A phenylalanine on one helix of the ribonuclease P protein component from Gammaproteobacteria is the landmark of this site. A tyrosine and a proline share its helix, while the nearby strands offer leucines and an arginine. Against this surface sits a helical minibinder of 65 residues. All structures and binding outcomes here are computer predictions, with nothing measured at the bench.

Target sequence: MNYRFTRAQRLLTPADYSRTFDHPFRSSDRYFTVLAKAQAEKGQGRLGLAIAKKQLKKAHDRNLVKRIVRESFRLQQEKLTGFDIVVLVKGNVSLDNRQLLHQSLKQHWERIEKL

Starting binder: MMTRRERRREVRNLLFQYEGLVEVHNEFVREARRKGEMTPATRRALRRFMEFIVRVRRHRLRVAQ

Predicted starting complex, target first:
Amino acid sequence: MNYRFTRAQRLLTPADYSRTFDHPFRSSDRYFTVLAKAQAEKGQGRLGLAIAKKQLKKAHDRNLVKRIVRESFRLQQEKLTGFDIVVLVKGNVSLDNRQLLHQSLKQHWERIEKL
Amino acid sequence: MMTRRERRREVRNLLFQYEGLVEVHNEFVREARRKGEMTPATRRALRRFMEFIVRVRRHRLRVAQ
Repeated sequence: MNYRFTRAQRLLTPADYSRTFDHPFRSSDRYFTVLAKAQAEKGQGRLGLAIAKKQLKKAHDRNLVKRIVRESFRLQQEKLTGFDIVVLVKGNVSLDNRQLLHQSLKQHWERIEKL
Repeated sequence: MMTRRERRREVRNLLFQYEGLVEVHNEFVREARRKGEMTPATRRALRRFMEFIVRVRRHRLRVAQ
């Protein structure tokens, strides 16, 4: 297992993003909307992120949220084999309690695993 | 039945989500230019993605309003 999030795990193309949005499994809470689409040929899980600049105006904050999501995905990646996943960040994401963000993401990953 | 306040919040959240997708599109464009890979096929794929974003946004906003 690679000890860091690899480039292969974030290789969603424009077409992959569009396909992921076509009738996906959807899991949503106050921090994130997570979309999951089964891969045609099962392989390593892949992750895409979407964060509006207007929602998190500071680049540092956007980079921090990206790191949190990628780290959480990396730690659970065996559960996410066979899925393309897009995480949409919602307007009430709070960076004051990163543990809540990790807990939220873990619950989303578990819902995908049960598919 | 959503209240007017809840509907406004839902619309705002949808707009932020789709603005996030526009940022993803723009990063794909920047990456293709940086790598010198802005081929006609790549331009077509990026145009299709932007058209998809606009189409889904329009539909979701219509349903939410």

Each candidate is built from the best design so far, the incumbent, and compared with it. Substitutions always refer to the binder.

We begin with E19P, in the binder's first helix, where Glu19 forms a salt bridge with the target's Lys54. What E19P does to predicted binding is weaken it sharply. The candidate has no reliable placement on the target. Proline removes the charge, but it also lacks the backbone NH that a helix needs for hydrogen bonding, so it may distort the helix carrying most of the interface.

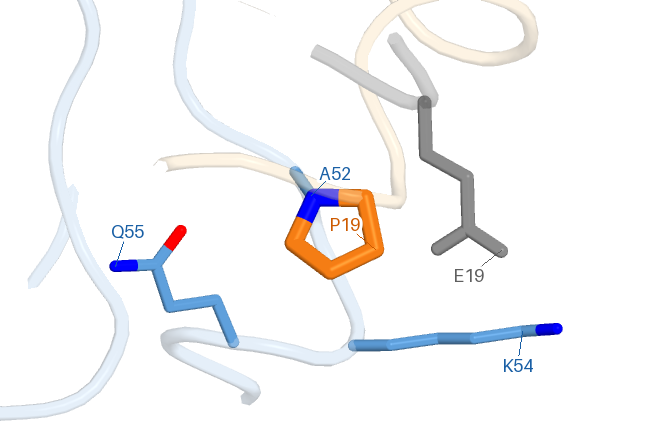
E19P laid onto the earlier design's pose, with the old side chain in gray, the new one in orange and the target's Ala52, Lys54 and Gln55 in blue. Dashes in these pictures mark polar contacts in a single prediction; some don't hold up in repeat predictions, and the text doesn't count them.

N13L/V24I changes the same helix. Asn13 only grazes the target's Lys90 and Gly91, while Val24 rests against its Tyr17 and Ala50. The sequence containing N13L/V24I is predicted to bind more tightly, and becomes the incumbent. The binder shifts position, with Leu13 now lying along the target's Arg26 and Ile24 adding the target's Phe21 to valine's contacts. Isoleucine's extra carbon plausibly fills this hydrophobic patch better, though either substitution could be responsible.

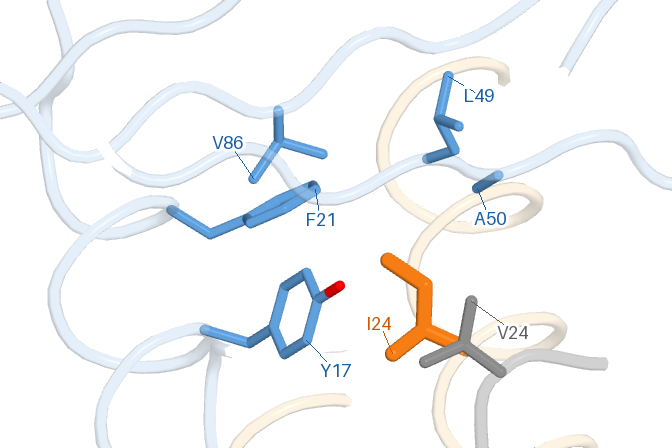
V24I with the target's Tyr17, Phe21 and Ala50.

Next is E10R/E27L. The binder's Glu10 makes a salt bridge with the target's Arg26, and Glu27 brushes the target's Lys66. Predicted binding under E10R/E27L is severely impaired, and no dependable bound arrangement emerges. Putting an arginine opposite an arginine could turn attraction into repulsion. The pair also strips two acids from a binder facing a basic protein, and their effects cannot be separated.

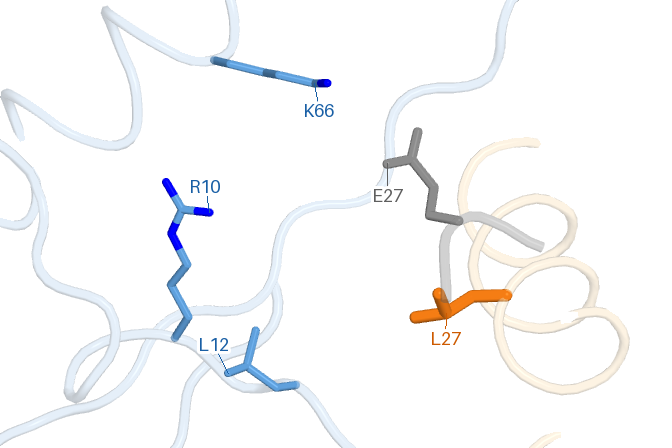
E27L with the target's Arg10, Leu12 and Lys66.

G20A adds a methyl group where the binder's Gly20 hardly reaches the target's Ala50 and Leu88. Relative to the incumbent, predicted binding improves, so G20A is carried forward. Ala20 settles against Leu88, and the binder's second helix gains contact with the target's Ser18, Phe21 and Asp22. The methyl probably fills a small gap, and alanine also favors a helix more than glycine does.

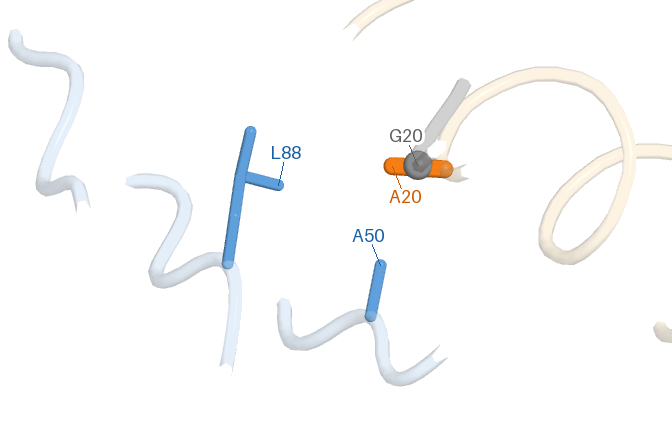
G20A with the target's Ala50 and Leu88.

E23N/F49I involves both binder helices. Glu23, on the first, lies against the target's Ala52, and Phe49, on the second, covers the target's Pro14, Tyr17 and Ser18. What E23N/F49I does to modelled binding is weaken it greatly. Asn23 scarcely reaches Ala52, and Ile49 keeps only Pro14. A short, branched side chain seems unable to span the surface that the ring covers, although asparagine, a poor helix former, may share the blame.

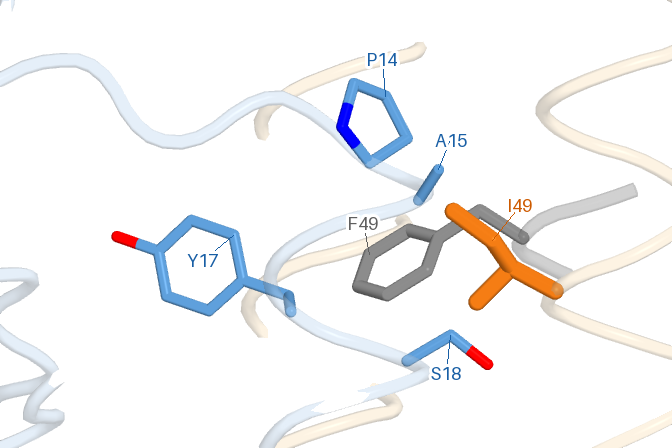
F49I with the target's Pro14, Tyr17 and Ser18.

F49H/F52K replaces both phenylalanines of the second helix: Phe49, over the target's Pro14, Tyr17 and Ser18, and Phe52, against its Ser18, Phe21 and Asp22. This sequence is predicted to bind far more loosely. His49 hydrogen-bonds to Ser18 and the backbone of Pro14 but loses Tyr17, while Lys52 keeps its neighbors and forms a salt bridge with Asp22. Polar groups must shed water to make such bonds, so the gains probably fail to repay the loss of two hydrophobic rings.

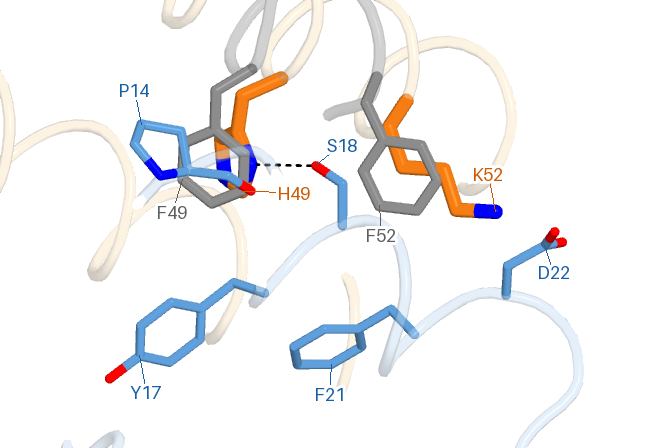
F49H and F52K with the target's Pro14, Tyr17, Ser18, Phe21 and Asp22.

In L21I/E27Q, the binder's Leu21 starts out against the target's Phe21, and Glu27 at the fringe of the target's Gln9 and Lys66. Computed binding under L21I/E27Q is badly impaired. Ile21 still meets Phe21, Gln27 skims the target's Leu49, Ala50 and Ile51, and the binder's Phe52 loses the target's Asp22. These modest changes do not explain so large a drop, though branching near the backbone or the lost charge may matter.

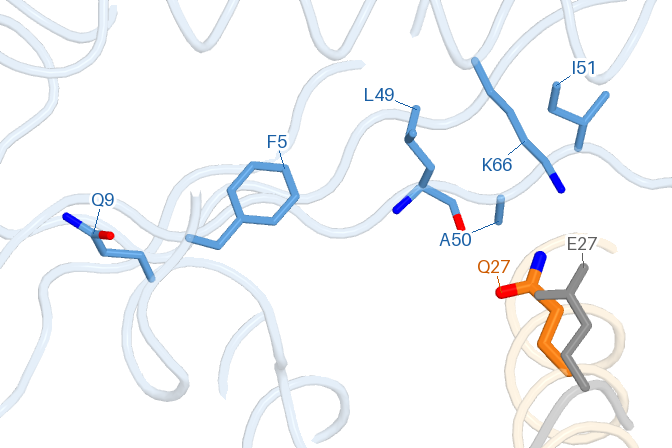
E27Q with the target's Gln9, Leu49, Ala50, Ile51 and Lys66.

E27M/L46Y alters two peripheral binder residues: Glu27, near the target's Gln9 and Lys66, and Leu46, which just reaches the target's Pro14 from the second helix. Against the incumbent, predicted binding deteriorates steeply. Tyr46 leans on Pro14, and Met27 finds no lasting partner. The contacts offer no clear cause, but this is another pair that removes the acid at position 27.

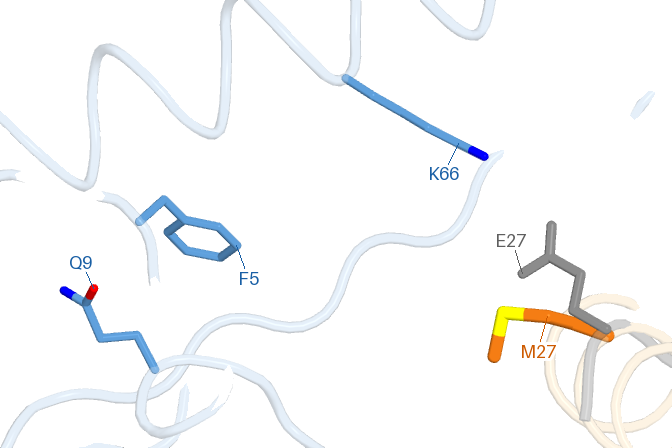
E27M with the target's Phe5, Gln9 and Lys66.

Then comes L13M/L21E. By now the binder's Leu13 only lightly meets the target's Arg26 and Thr33, while Leu21 sits on the target's Phe21. What the pair does to predicted binding is weaken it greatly. Met13 lies along Arg26 and Glu21 stays beside Phe21, but the binder's Gln17 and Phe52 both lose that ring. A carboxylate is a poor partner for an aromatic face, which makes L21E the likelier culprit.

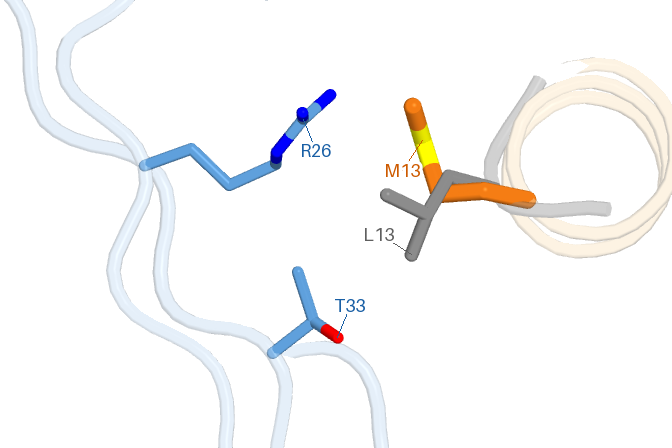
L13M with the target's Arg26 and Thr33.

A20L/F52N enlarges the binder's Ala20, which nestles against the target's Leu88, and shrinks Phe52, which covers the target's Ser18, Phe21 and Asp22. The resulting sequence is expected to bind much more loosely, and cannot be placed with confidence. Leucine may overfill a space that suits a methyl group, while asparagine gives up a broad nonpolar surface. Either could be enough.

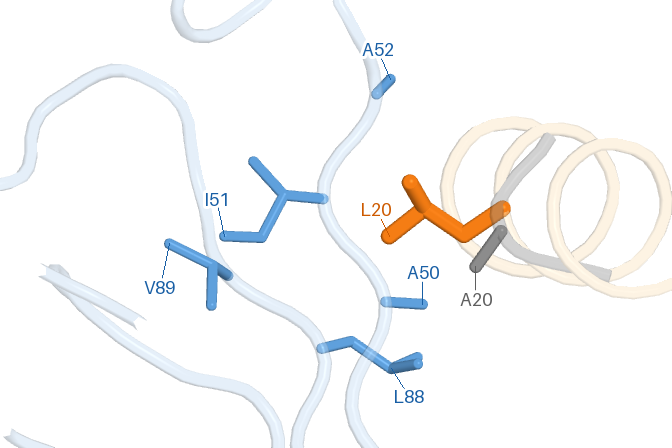
A20L with the target's Ala50, Ala52 and Leu88.

E10R/F28M reverses the charge of the binder's Glu10, partner of the target's Arg26, and replaces Phe28, which lies over the target's Thr13, Pro14 and Tyr17. Predicted binding under E10R/F28M is impaired. Arg10 makes no stable contact, and Met28 holds Pro14 and Tyr17 but lets go of Thr13. The missing salt bridge and the thinner coverage could both contribute. The drop is smaller than with E10R/E27L, hinting that the charge reversal is not the whole story there.

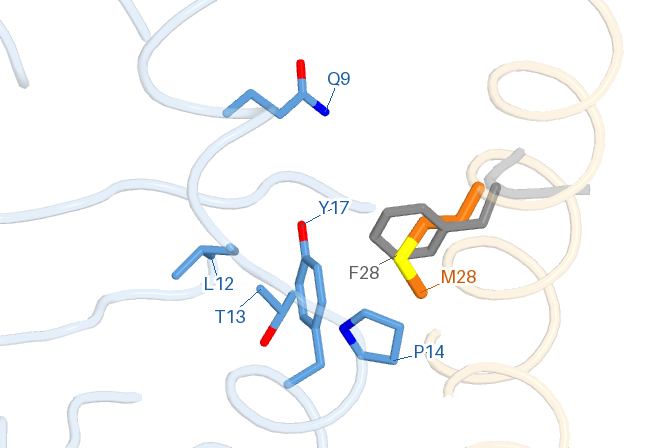
F28M with the target's Thr13, Pro14 and Tyr17.

F16L/E23L puts two leucines on the first helix. The binder's Phe16 spreads across the target's Thr33, Gln55, Leu88, Val89 and Lys90, and Glu23 adjoins the target's Ala52. Relative to the incumbent, computed binding improves, and this candidate takes over. Leu16 touches just Leu88 and Lys90, while Leu23 keeps Ala52. Elsewhere, the binder's Ala20 reaches the target's Phe21, and its Gln17 hydrogen-bonds to the target's Arg26. A smaller residue at 16 may let the helix seat better, or an uncharged one at 23 may better suit the nonpolar Ala52.

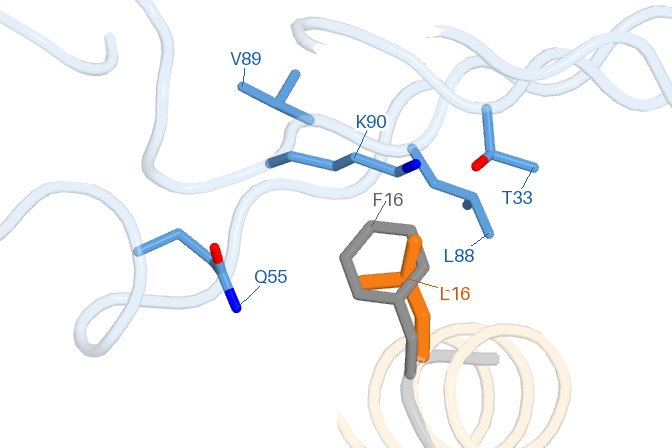
F16L with the target's Thr33, Gln55, Leu88, Val89 and Lys90.

R9F/E10L removes two binder charges near the target's Arg26: the like charge of Arg9 and the salt-bridging Glu10. What R9F/E10L does to predicted binding is weaken it. Neither new side chain stays in touch with the target. Any relief from repulsion is apparently outweighed by losing the salt bridge, with no hydrophobic contact to compensate.

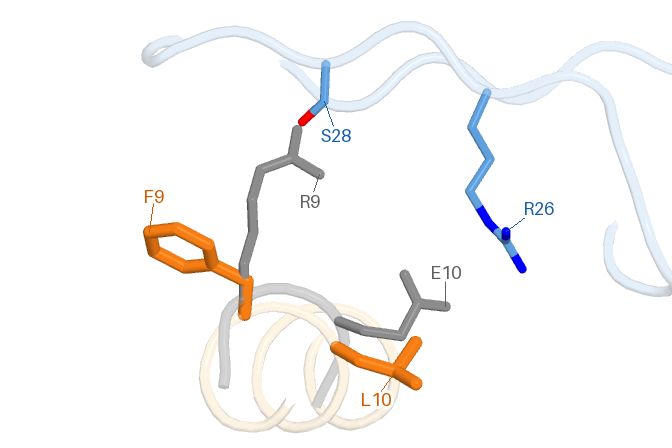
R9F and E10L with the target's Arg26 and Ser28.

E19L returns to the binder glutamate that pairs with the target's Lys54. The sequence containing E19L is predicted to bind about as tightly as the incumbent, which stays. Leu19 only grazes the lysine, so this salt bridge looks dispensable when the replacement suits a helix. That points to the backbone as the problem with E19P.

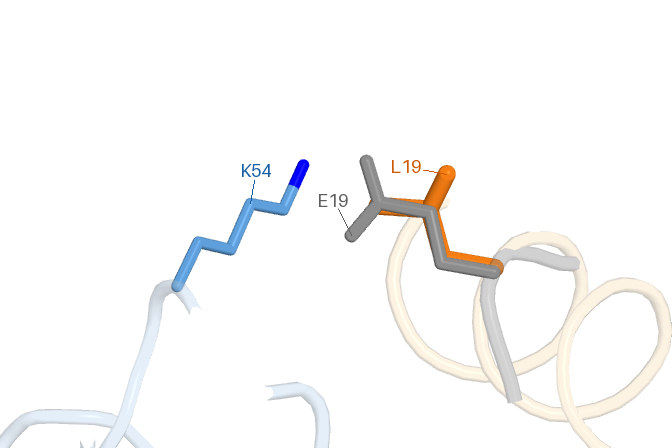
E19L with the target's Lys54.

Q17D/E19D installs two aspartates. The binder's Gln17 touches the target's Phe21 and Leu35 and hydrogen-bonds to its Arg26, while Glu19 pairs with its Lys54. Modelled binding under Q17D/E19D is heavily impaired. Asp17 keeps Phe21 and forms a salt bridge with Arg26, but Leu35 is lost, as is the bridge from the binder's Glu10. Asp19 hardly reaches Lys54. Since E19L is tolerated, likelier causes are the disruption around position 17 and aspartate's poor fit in helices.

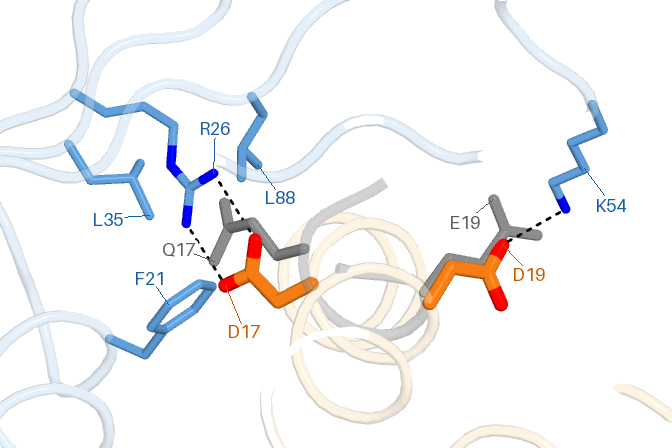
Q17D and E19D with the target's Phe21, Arg26, Leu35 and Lys54.

L14M changes a first-helix leucine that has no persistent contact with the target. Compared with the incumbent, predicted binding is essentially unchanged, and the substitution is not kept. Met14 makes no lasting contact either, as one might expect from exchanging similar side chains outside the interface.

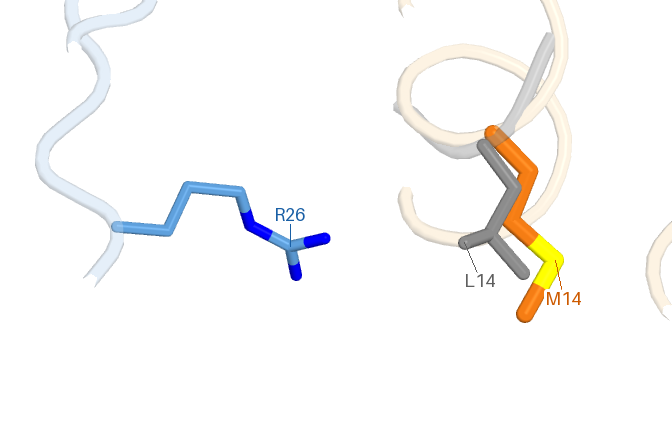
L14M with the target's Arg26.

E10Q/E19F replaces the binder glutamates that pair with the target's Arg26 and Lys54, respectively. What this does to computed binding is weaken it sharply. Gln10 and Phe19 only brush those partners, and the binder's Gln17 loses its hydrogen bond to Arg26. With position 19 able to do without its charge, suspicion falls on E10Q, though the bulky ring or the loss of both acids together may add to the cost.

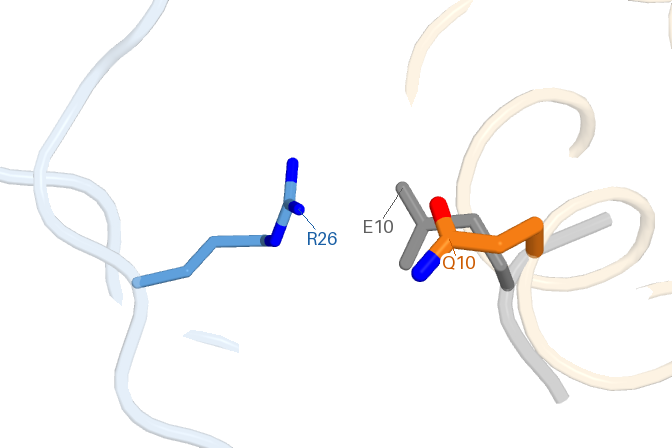
E10Q with the target's Arg26.

E27D shortens the binder's Glu27, which has no regular target partner in the incumbent. The sequence containing E27D is expected to bind with much the same tightness, so Glu27 remains. Asp27 just skims the target's Gln9. Keeping the charge is tolerated, whereas the pairs that remove it all fare badly in the predictions. That suggests a longer-range attraction to the basic target, although each of those pairs carries a second change.

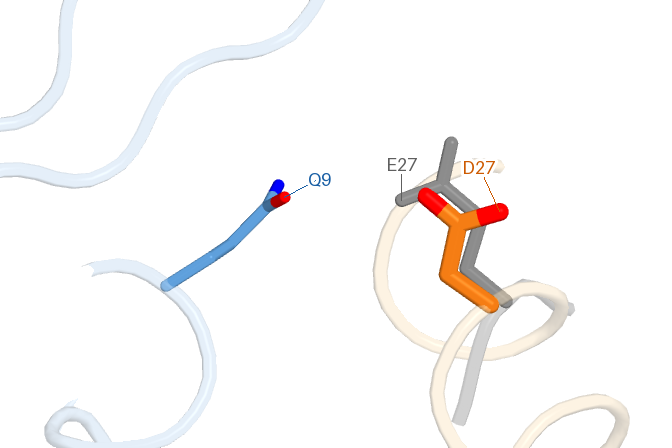
E27D with the target's Gln9.

L23T puts a smaller, more polar residue where the binder's Leu23 meets the target's Ala52. Predicted binding under L23T is preserved, and the incumbent stands. Thr23 still touches Ala52, while the binder's Leu16 picks up the target's Gln55 and its Gln17 the target's Leu88. Evidently this contact does not need a large hydrophobic side chain.

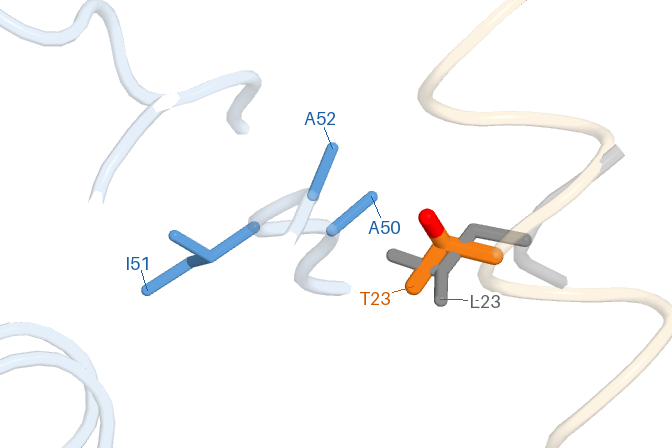
L23T with the target's Ala50, Ile51 and Ala52.

The best design overall is the F16L/E23L candidate, which also carries N13L, G20A and V24I. It is predicted to bind far better than the starting binder, with a confidently modelled interface.

Final binder: MMTRRERRREVRLLLLQYEALVLIHNEFVREARRKGEMTPATRRALRRFMEFIVRVRRHRLRVAQ

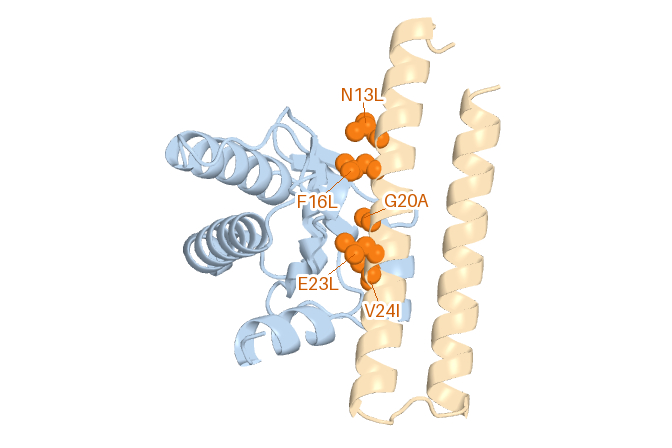
The final complex, with the target in pale blue, the binder in pale orange and side chains that differ from the start as orange spheres.

The predictions favor a binder that covers the target's Pro14, Tyr17 and Phe21 with hydrophobic side chains: leucine at binder position 21, isoleucine at 24, and phenylalanines at 28, 49 and 52. Facing the target's Leu88, they favor alanine at 20 and leucine at 16. Binder position 23 accepts leucine or threonine against the target's Ala52. Around the target's Arg26, the preferred arrangement is glutamate at binder position 10, leucine at 13 and glutamine at 17. An acid at 27 seems worth keeping, while positions 14 and 19 allow some freedom.

The predictions argue against proline within the first helix, aspartates at 17 and 19 together, removing the acid at 10, and polar replacements in the hydrophobic patch, even ones that add hydrogen bonds or salt bridges. Bulk at 20 is also suspect. Most of these preferences rest on paired substitutions, and only alanine at 20 shows a predicted gain on its own.